# Designing a minibinder for an Sm-like protein

The target is a putative snRNP Sm-like protein from Nitrososphaerota.

Target sequence: MSENFSMLFLKCINKKITLRMNNGKTINGMLVEYDEFMNMTLNDAREESNENFKNLGNTLIRGSSITAIVLPDEN

Starting binder sequence: DEPDEDGIIRLRYPLPEEYHEEAKKKKLEGRKLYFEFKDFDLGVVFDIEGGEPIYELEIRPKKKFSKKALKKLVKKVKKNAEEYAVIAFNILAN

Modelled complex:
């Protein structure tokens, strides 16, 4: 119940999500699916660093690699 | 629930009992995850208080809030506190 319940991420399905990674890089992409451990499948993913972009295409992001999740204000 | 000297509002809650054994096994004390919003950051920090697992929500404003706006923010964070904690737990424990 609690793991697949998150209305926060349900609203993000098929939308751009931005993640801060434990290696200091930022990844954004379209959230296609996620699991109870916050492993996330992103389409059209792009990895950003200070000066460079790297296209990742369709990729799986391990939940354990996430240090921050960038969210729109929910108000 | 008022800002401290650094402007951080800290809310502390007991971790729900069903997570206690895994939190200790995975050594979650001191671990944290951030949720970034436009006007504030929300940290979820796991800790031990009096021998029992707890979590702390740290609200870190990125702009100046009126007293009324800050109270509304704190109330909304409190309403969703456990959801943030469970998400952070699932990320950090696995």
């Amino acid at each position: 119940m609690s793991e697949n319940f998150s209305m926060l991420f349900l609203k993000c399905i098929n939308k751009k999500i931005t993640l801060r990674m434990n290696n200091g890089k930022t990844i954004n992409g379209m959230l296609v699916e996620y699991d109870e451990f916050m492993n996330m499948t992103l389409n059209d993913a792009r990895e950003e660093s200070n000066e460079n972009f790297k296209n990742l295409g369709n990729t799986l992001i391990r939940g354990s690699s996430i240090t921050a999740i960038v969210l729109p204000d929910e108000n | 629930d008022e800002p401290d000297e650094d402007g951080i509002i800290r809310l502390r809650y007991p971790l729900p009992e069903e997570y206690h054994e895994e939190a200790k096994k995975k050594k979650l004390e001191g671990r944290k995850l951030y949720f970034e919003f436009k006007d504030f950051d929300l940290g979820v920090v796991f800790d031990i208080e009096g021998g029992e697992p707890i979590y702390e929500l740290e609200i870190r404003p990125k702009k100046k809030f009126s007293k009324k706006a800050l109270k509304k923010l704190v109330k909304k964070v409190k309403k969703n506190a456990e959801e943030y904690a469970v998400i952070a737990f699932n990320i950090l424990a696995n």

All structures and binding effects described here are computed predictions, not measurements.

## Step 1: E18K and L33I

How do E18K and L33I change the starting binder's affinity for the target?

Result: They probably raise it greatly, and this variant becomes the template, the best design so far and the basis for further substitutions. On binder strand 2, Leu33 only grazes target Ile66 and Thr67, whereas Ile33 rests against Thr67. Isoleucine's branched side chain favors strand geometry, which may steady this edge. Binder position 18, in helix 1, has no lasting target contact before or after, but its share of the gain cannot be separated.

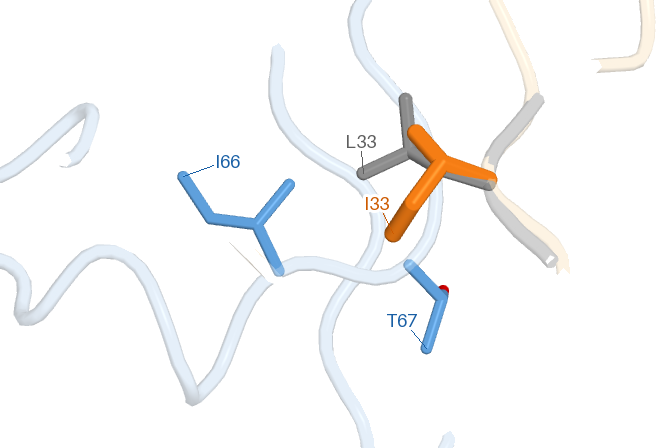
L33I beside target Ile66 and Thr67, with the old side chain gray, the new one orange and target residues blue. These views use one predicted model apiece and draw its polar contacts as dashes; the text counts only contacts that most of the models share.

## Step 2: Y34I and E83Q

Do Y34I and E83Q leave the binder's affinity intact?

Result: Yes, predicted affinity is about the same, and the template stays. Binder position 34 keeps its backbone hydrogen bonds to target Thr67 and Ile69, a strand pairing that needs no tyrosine ring. In binder helix 2, Gln83 hydrogen-bonds to target Ser6 as Glu83 does, though contacts with target Met7 and Leu8 lapse.

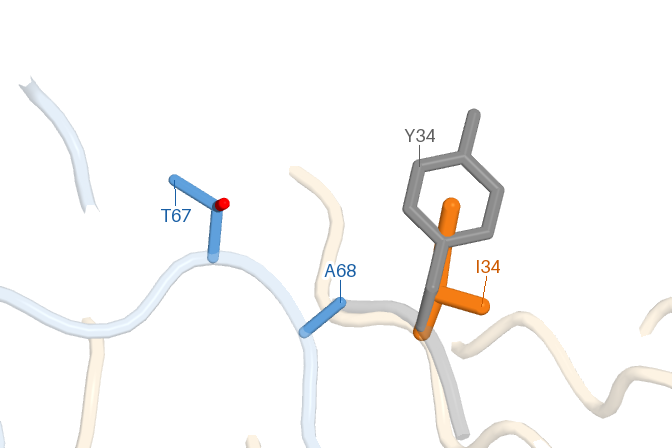
Y34I beside target Thr67 and Ala68.

## Step 3: F35S and I91V

Do F35S and I91V tend to improve or spoil binding?

Result: They are predicted to spoil it badly and are dropped. In the template, binder Phe35 lies against target Ile69 and Leu71, and binder Ile91, in helix 2, meets target Met38. The variant cannot be placed reliably on the target, plausibly because both substitutions remove hydrophobic surface.

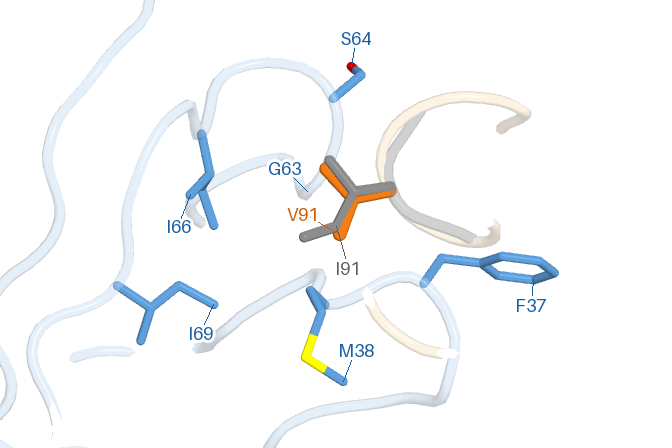
I91V, laid onto the template's pose, near target Met38, Gly63 and Ile66.

## Step 4: I33H, F35Y and F37Y

Does the variant with I33H, F35Y and F37Y lose affinity?

Result: Yes, predicted affinity falls, so the template is kept. Binder His33 gains a hydrogen bond to the backbone of target Thr67, and both new tyrosines still touch target Leu71. The contacts do not explain the loss, although burying polar groups along strand 2 may carry a cost.

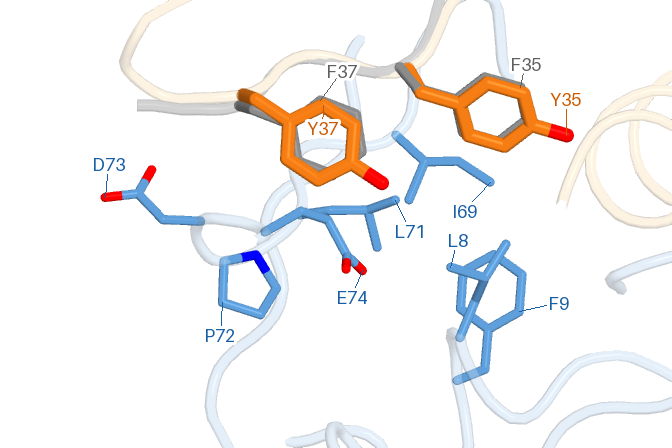
F37Y and F35Y near target Ile69, Leu71, Pro72 and Glu74.

## Step 5: F37N and Y84T

How do F37N and Y84T change affinity for the target?

Result: They probably lower it, and neither is kept. Binder Phe37 covers target Leu71, Asp73 and Glu74, while binder Tyr84 touches target Leu8 and hydrogen-bonds to Glu74. The smaller replacements hold none of these contacts, and binder Phe35 also loses target Leu71. Either missing ring could account for the decline.

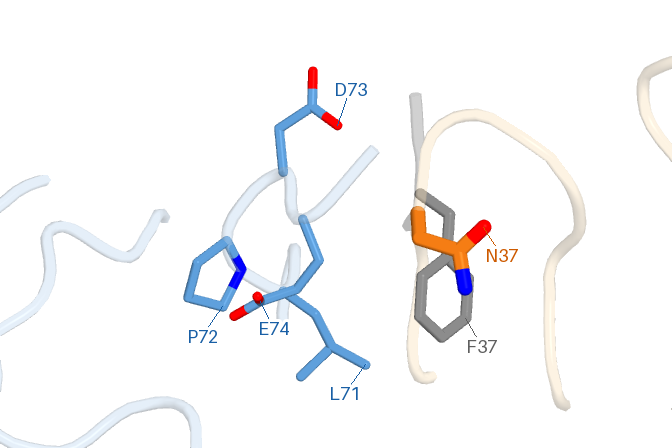
F37N beside target Leu71, Pro72, Asp73 and Glu74.

## Step 6: K38E, K76Y and E83A

Do K38E, K76Y and E83A leave affinity intact?

Result: Yes, modelled affinity is essentially unchanged, and the template stays. In a binder loop, Glu38 keeps the backbone hydrogen bond to target Asp73 but brings a like charge near it. Binder Tyr76 meets target Glu74 more fully than lysine does, while binder Ala83 trades target Ser6, Met7 and Leu8 for Asn4. Gains and losses may cancel.

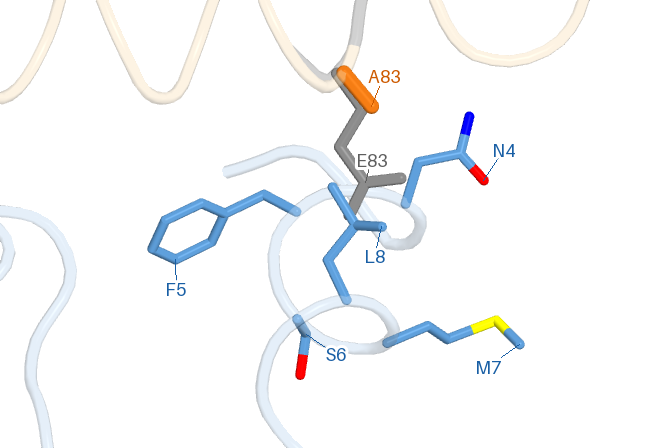
E83A beside target Asn4, Ser6, Met7 and Leu8.

## Step 7: G43A, E83Q and I87A

Would you expect G43A, E83Q and I87A to improve or spoil binding?

Result: They are predicted to improve it, and all three enter the template. Binder Gln83 hydrogen-bonds to target Ser6 and the backbone of Met7, and adds a bond to the backbone of Leu8. Binder Ala87 keeps target Phe9 and Met38 but gives up isoleucine's contact with Ser6. Since E83Q brings no gain alongside Y34I in step 2, the smaller residue 87 may help the helix settle. Binder Ala43, in strand 3, has no stable target contact but could act through the fold.

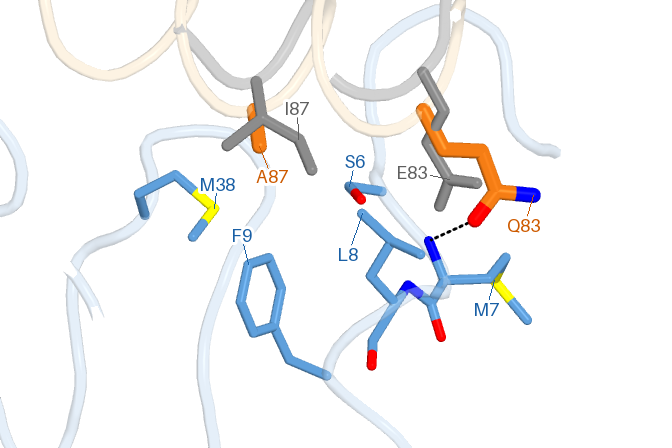
E83Q and I87A against target Ser6, Met7, Leu8, Phe9 and Met38.

## Step 8: Y34V and Q83E

Does the variant with Y34V and Q83E lose affinity?

Result: Yes, it is predicted to bind less well and is set aside. Binder Val34 preserves the strand pairing. Binder Glu83 keeps target Leu8 but loses the hydrogen bonds to Ser6 and Met7, which may outweigh new contacts with target Glu74 elsewhere. Glutamine's amide both donates and accepts hydrogen bonds, possibly suiting this loop, though Y34V may share the blame.

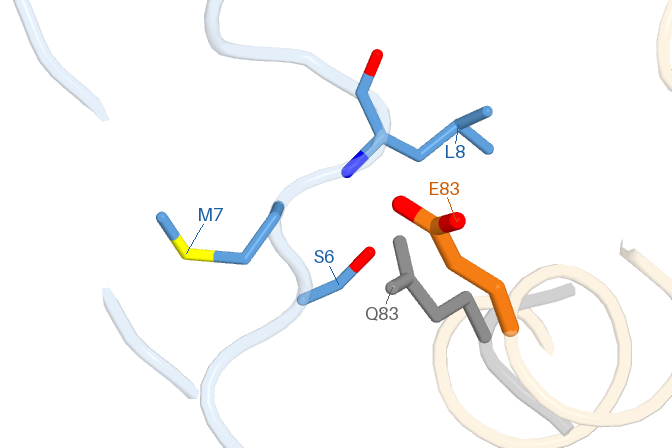
Q83E beside target Ser6, Met7 and Leu8.

## Step 9: Y34E, N80Y and I91K

How do Y34E, N80Y and I91K change affinity?

Result: They probably lower it sharply, and the template stands. No dependable bound arrangement emerges. In the template, binder Tyr34 touches target Ala68, binder Asn80 touches target Leu8, and binder Ile91 sits against target Met38 and Ile66. A charged lysine in that last, hydrophobic site is a likely problem, but is not tested alone.

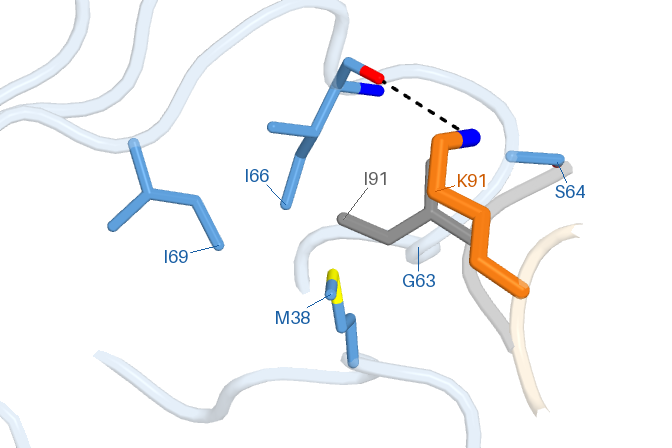
I91K near target Met38, Ile66 and Ile69.

## Step 10: F35G and E36W

Do F35G and E36W leave the binder's affinity intact?

Result: No, predicted affinity drops steeply, and both are discarded. The variant's position on the target is uncertain. Glycine removes the binder ring that meets target Phe9, Ile69 and Leu71, and tends to loosen strands. Tryptophan cannot reproduce the salt bridge from binder Glu36 to target Arg20. Either loss might undermine the strand pairing.

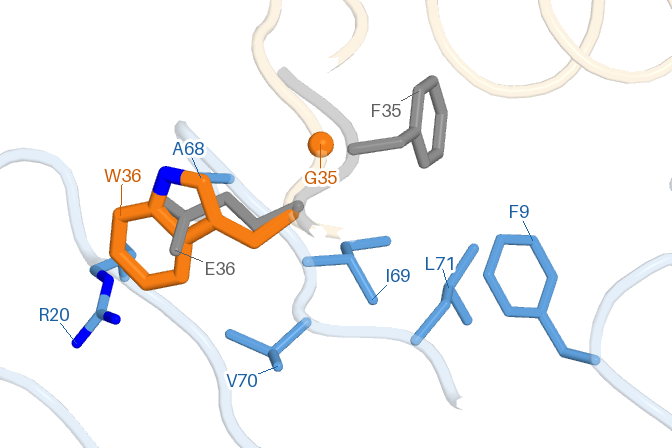
E36W and F35G, laid onto the template's pose, near target Phe9, Arg20, Ile69 and Leu71.

## Step 11: E36Y, Q83I and Y84K

Do E36Y, Q83I and Y84K tend to improve or spoil binding?

Result: They are expected to spoil it severely and are not kept. With no trustworthy complex, the explanation rests on the old contacts. The binder gives up the charge facing target Arg20, the amide that bonds to target Met7 and Leu8, and the ring lying on Leu8. Any of these may matter.

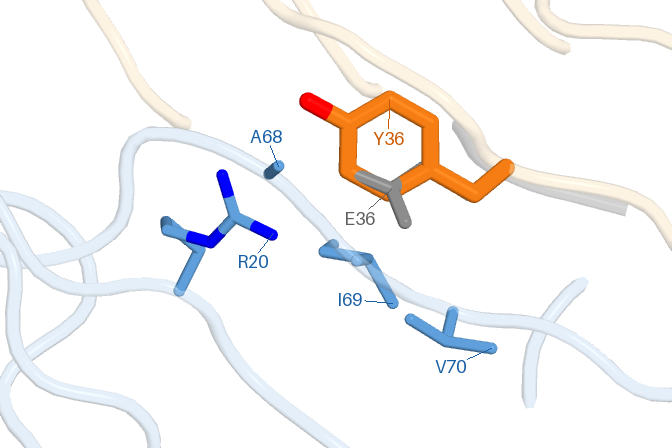
E36Y near target Arg20, Ala68 and Val70.

## Step 12: D39H and Q83L

Does the variant with D39H and Q83L lose affinity?

Result: Yes, computed affinity declines, leaving the template unchanged. In the binder loop, His39 removes a negative charge near target Asp73. Binder Leu83, however, only brushes target Glu3, Asn4 and Leu8, without glutamine's hydrogen bonds, and binder Ile91 loses target Ile66. These losses seem to outweigh any relief from repulsion.

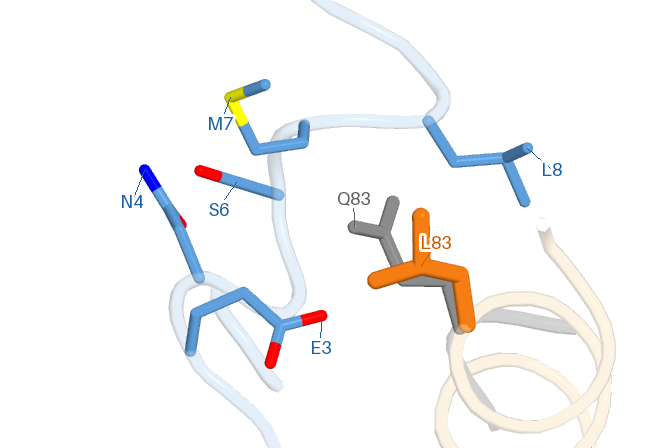
Q83L near target Glu3, Asn4, Ser6 and Leu8.

## Step 13: K18L, F40T and A87M

How do K18L, F40T and A87M change affinity?

Result: They probably lower it greatly, and none is carried forward. Binder Met87 keeps target Phe9 and reaches Phe5 and Leu8, but loses alanine's contact with Met38, suggesting that its length shifts the fit. Binder positions 18 and 40 have no persistent target contact before or after, though changing them could disturb the fold.

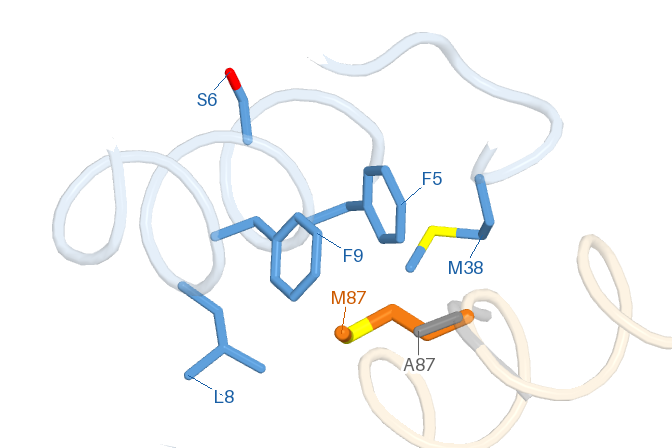
A87M among target Phe5, Leu8, Phe9 and Met38.

## Step 14: Y34S, F35D and E36I

Do Y34S, F35D and E36I leave affinity intact?

Result: No, predicted affinity falls a long way, and the template is retained. The variant has no convincing placement. These binder positions normally pair with the backbone of target Thr67, Ile69 and Leu71. Binder Asp35 would put a charge against hydrophobic target residues, and binder Ile36 cannot form the salt bridge to target Arg20, so both are plausible causes.

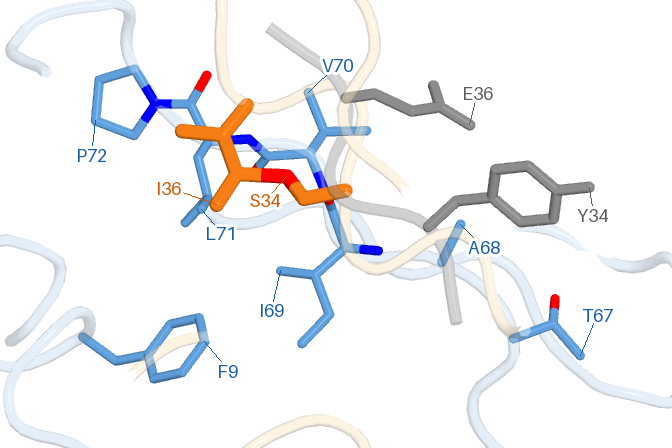
E36I and Y34S, laid onto the template's pose, along target Thr67 to Pro72.

## Step 15: I33Q and A87Y

Would you expect I33Q and A87Y to improve or spoil binding?

Result: They are predicted to spoil it badly, and neither is adopted. How the variant would sit is unresolved. Tyrosine may be too bulky where binder Ala87 meets target Phe9 and Met38, while glutamine replaces the strand-favoring binder Ile33 beside target Thr67.

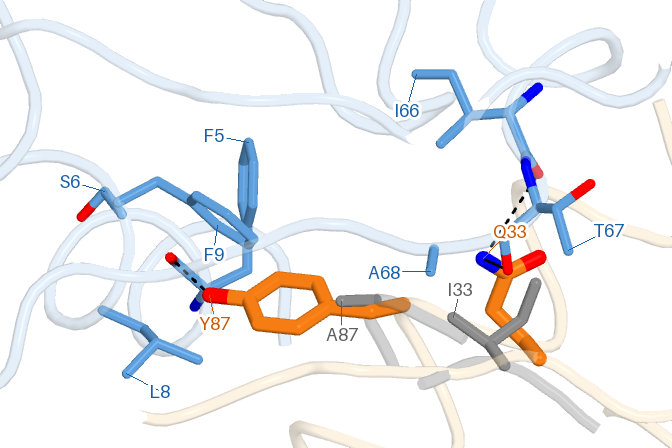
A87Y and I33Q near target Phe5, Phe9, Ile66 and Thr67.

## Step 16: Y19N and F37E

Does the variant with Y19N and F37E lose affinity?

Result: No, it gains predicted affinity and becomes the template. In binder helix 1, Tyr19 only skims target Asn4, whereas Asn19 hydrogen-bonds to the backbone of target Met1. Binder Val86 also gains target Phe5 and Ser6. Binder Glu37 still touches target Leu71 but lies near the like-charged Glu74, and binder Lys38 loses its backbone bond to target Asp73. A better hold on the target's N-terminal segment may outweigh these costs, though neither substitution is tested alone.

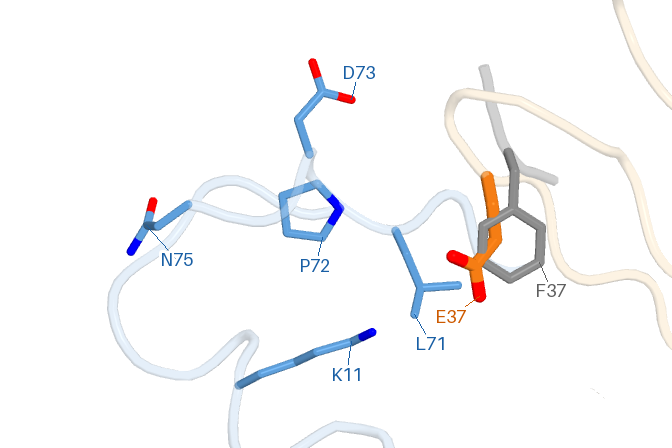
F37E near target Lys11, Leu71, Pro72 and Asp73.

## Step 17: N19Y, A87G and N90R

How do N19Y, A87G and N90R change affinity?

Result: They probably lower it sharply, so the template stays. Binder Tyr19 loses the bond to target Met1, and binder Gly87, a poor helix former, loses target Phe9 and hardly reaches Met38. Binder Arg90 leans on target Phe37 in place of asparagine's hydrogen bonds to the backbone of target Asn4 and Glu36. All three may contribute.

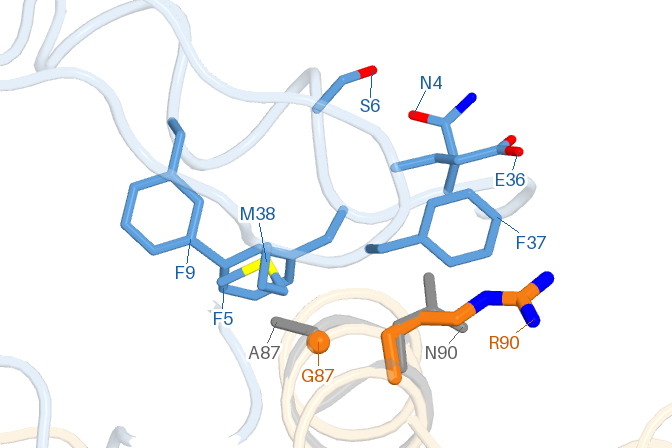
N90R and A87G near target Asn4, Phe9, Glu36, Phe37 and Met38.

## Step 18: Q83E and A87I

Do Q83E and A87I leave the binder's affinity intact?

Result: No, restoring these starting residues cuts predicted affinity greatly, and they are not kept. Binder Glu83 bonds to the backbone of target Met7 and Leu8 but loses Ser6. Binder Ile87 exchanges target Phe9 for Leu8, while binder Phe35 and Val86 lose target Phe9 and Ser6, respectively. Extra bulk at position 87 may displace this target segment, in keeping with steps 13 and 15.

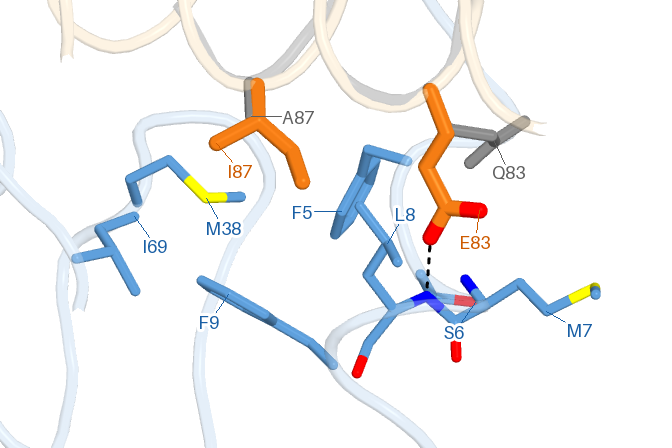
Q83E and A87I near target Phe5, Ser6, Leu8, Phe9 and Met38.

## The best design

The best design comes from step 16 and is predicted to bind far better than the starting binder. It carries E18K, Y19N, L33I, F37E, G43A, E83Q and I87A, and its interface is modelled with confidence.

Final sequence: DEPDEDGIIRLRYPLPEKNHEEAKKKKLEGRKIYFEEKDFDLAVVFDIEGGEPIYELEIRPKKKFSKKALKKLVKKVKKNAEQYAVAAFNILAN

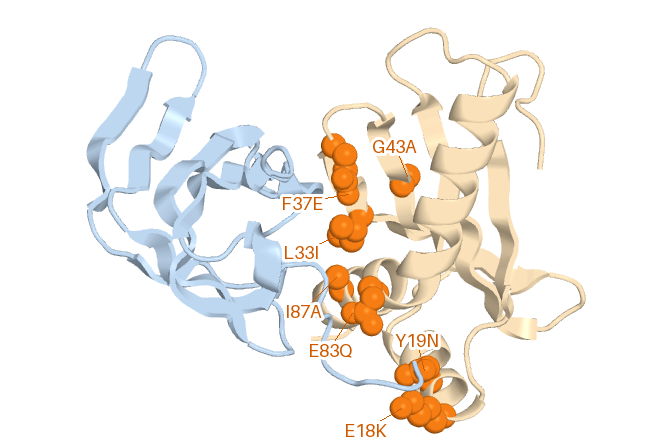
The whole final complex, with the target pale blue, the binder pale orange and side chains that differ from the start as orange spheres.

## What this target wants from a binder

The predictions favor a binder strand that pairs with the backbone of target Thr67 to Leu71. On that strand they favor Ile33, a hydrophobic Phe35 against target Phe9, Ile69 and Leu71, and an acidic Glu36 facing target Arg20. Binder position 34 can accept isoleucine, and position 37 need not be aromatic.

On binder helix 2, they favor amides at Gln83 and Asn90 to hydrogen-bond with the target's backbone, Tyr84 against target Leu8, a small Ala87 against target Phe9 and Met38, and a hydrophobic Ile91 against target Met38 and Ile66. Binder Lys18, Asn19, Glu82 and Val86 hold the target's N-terminal segment in the final model.

The predictions disfavor variants with small or polar residues at binder position 35, no acid at 36, a charge at 91, or either glycine or a bulky residue at 87. Because every step combines substitutions, these preferences for single positions remain inferences.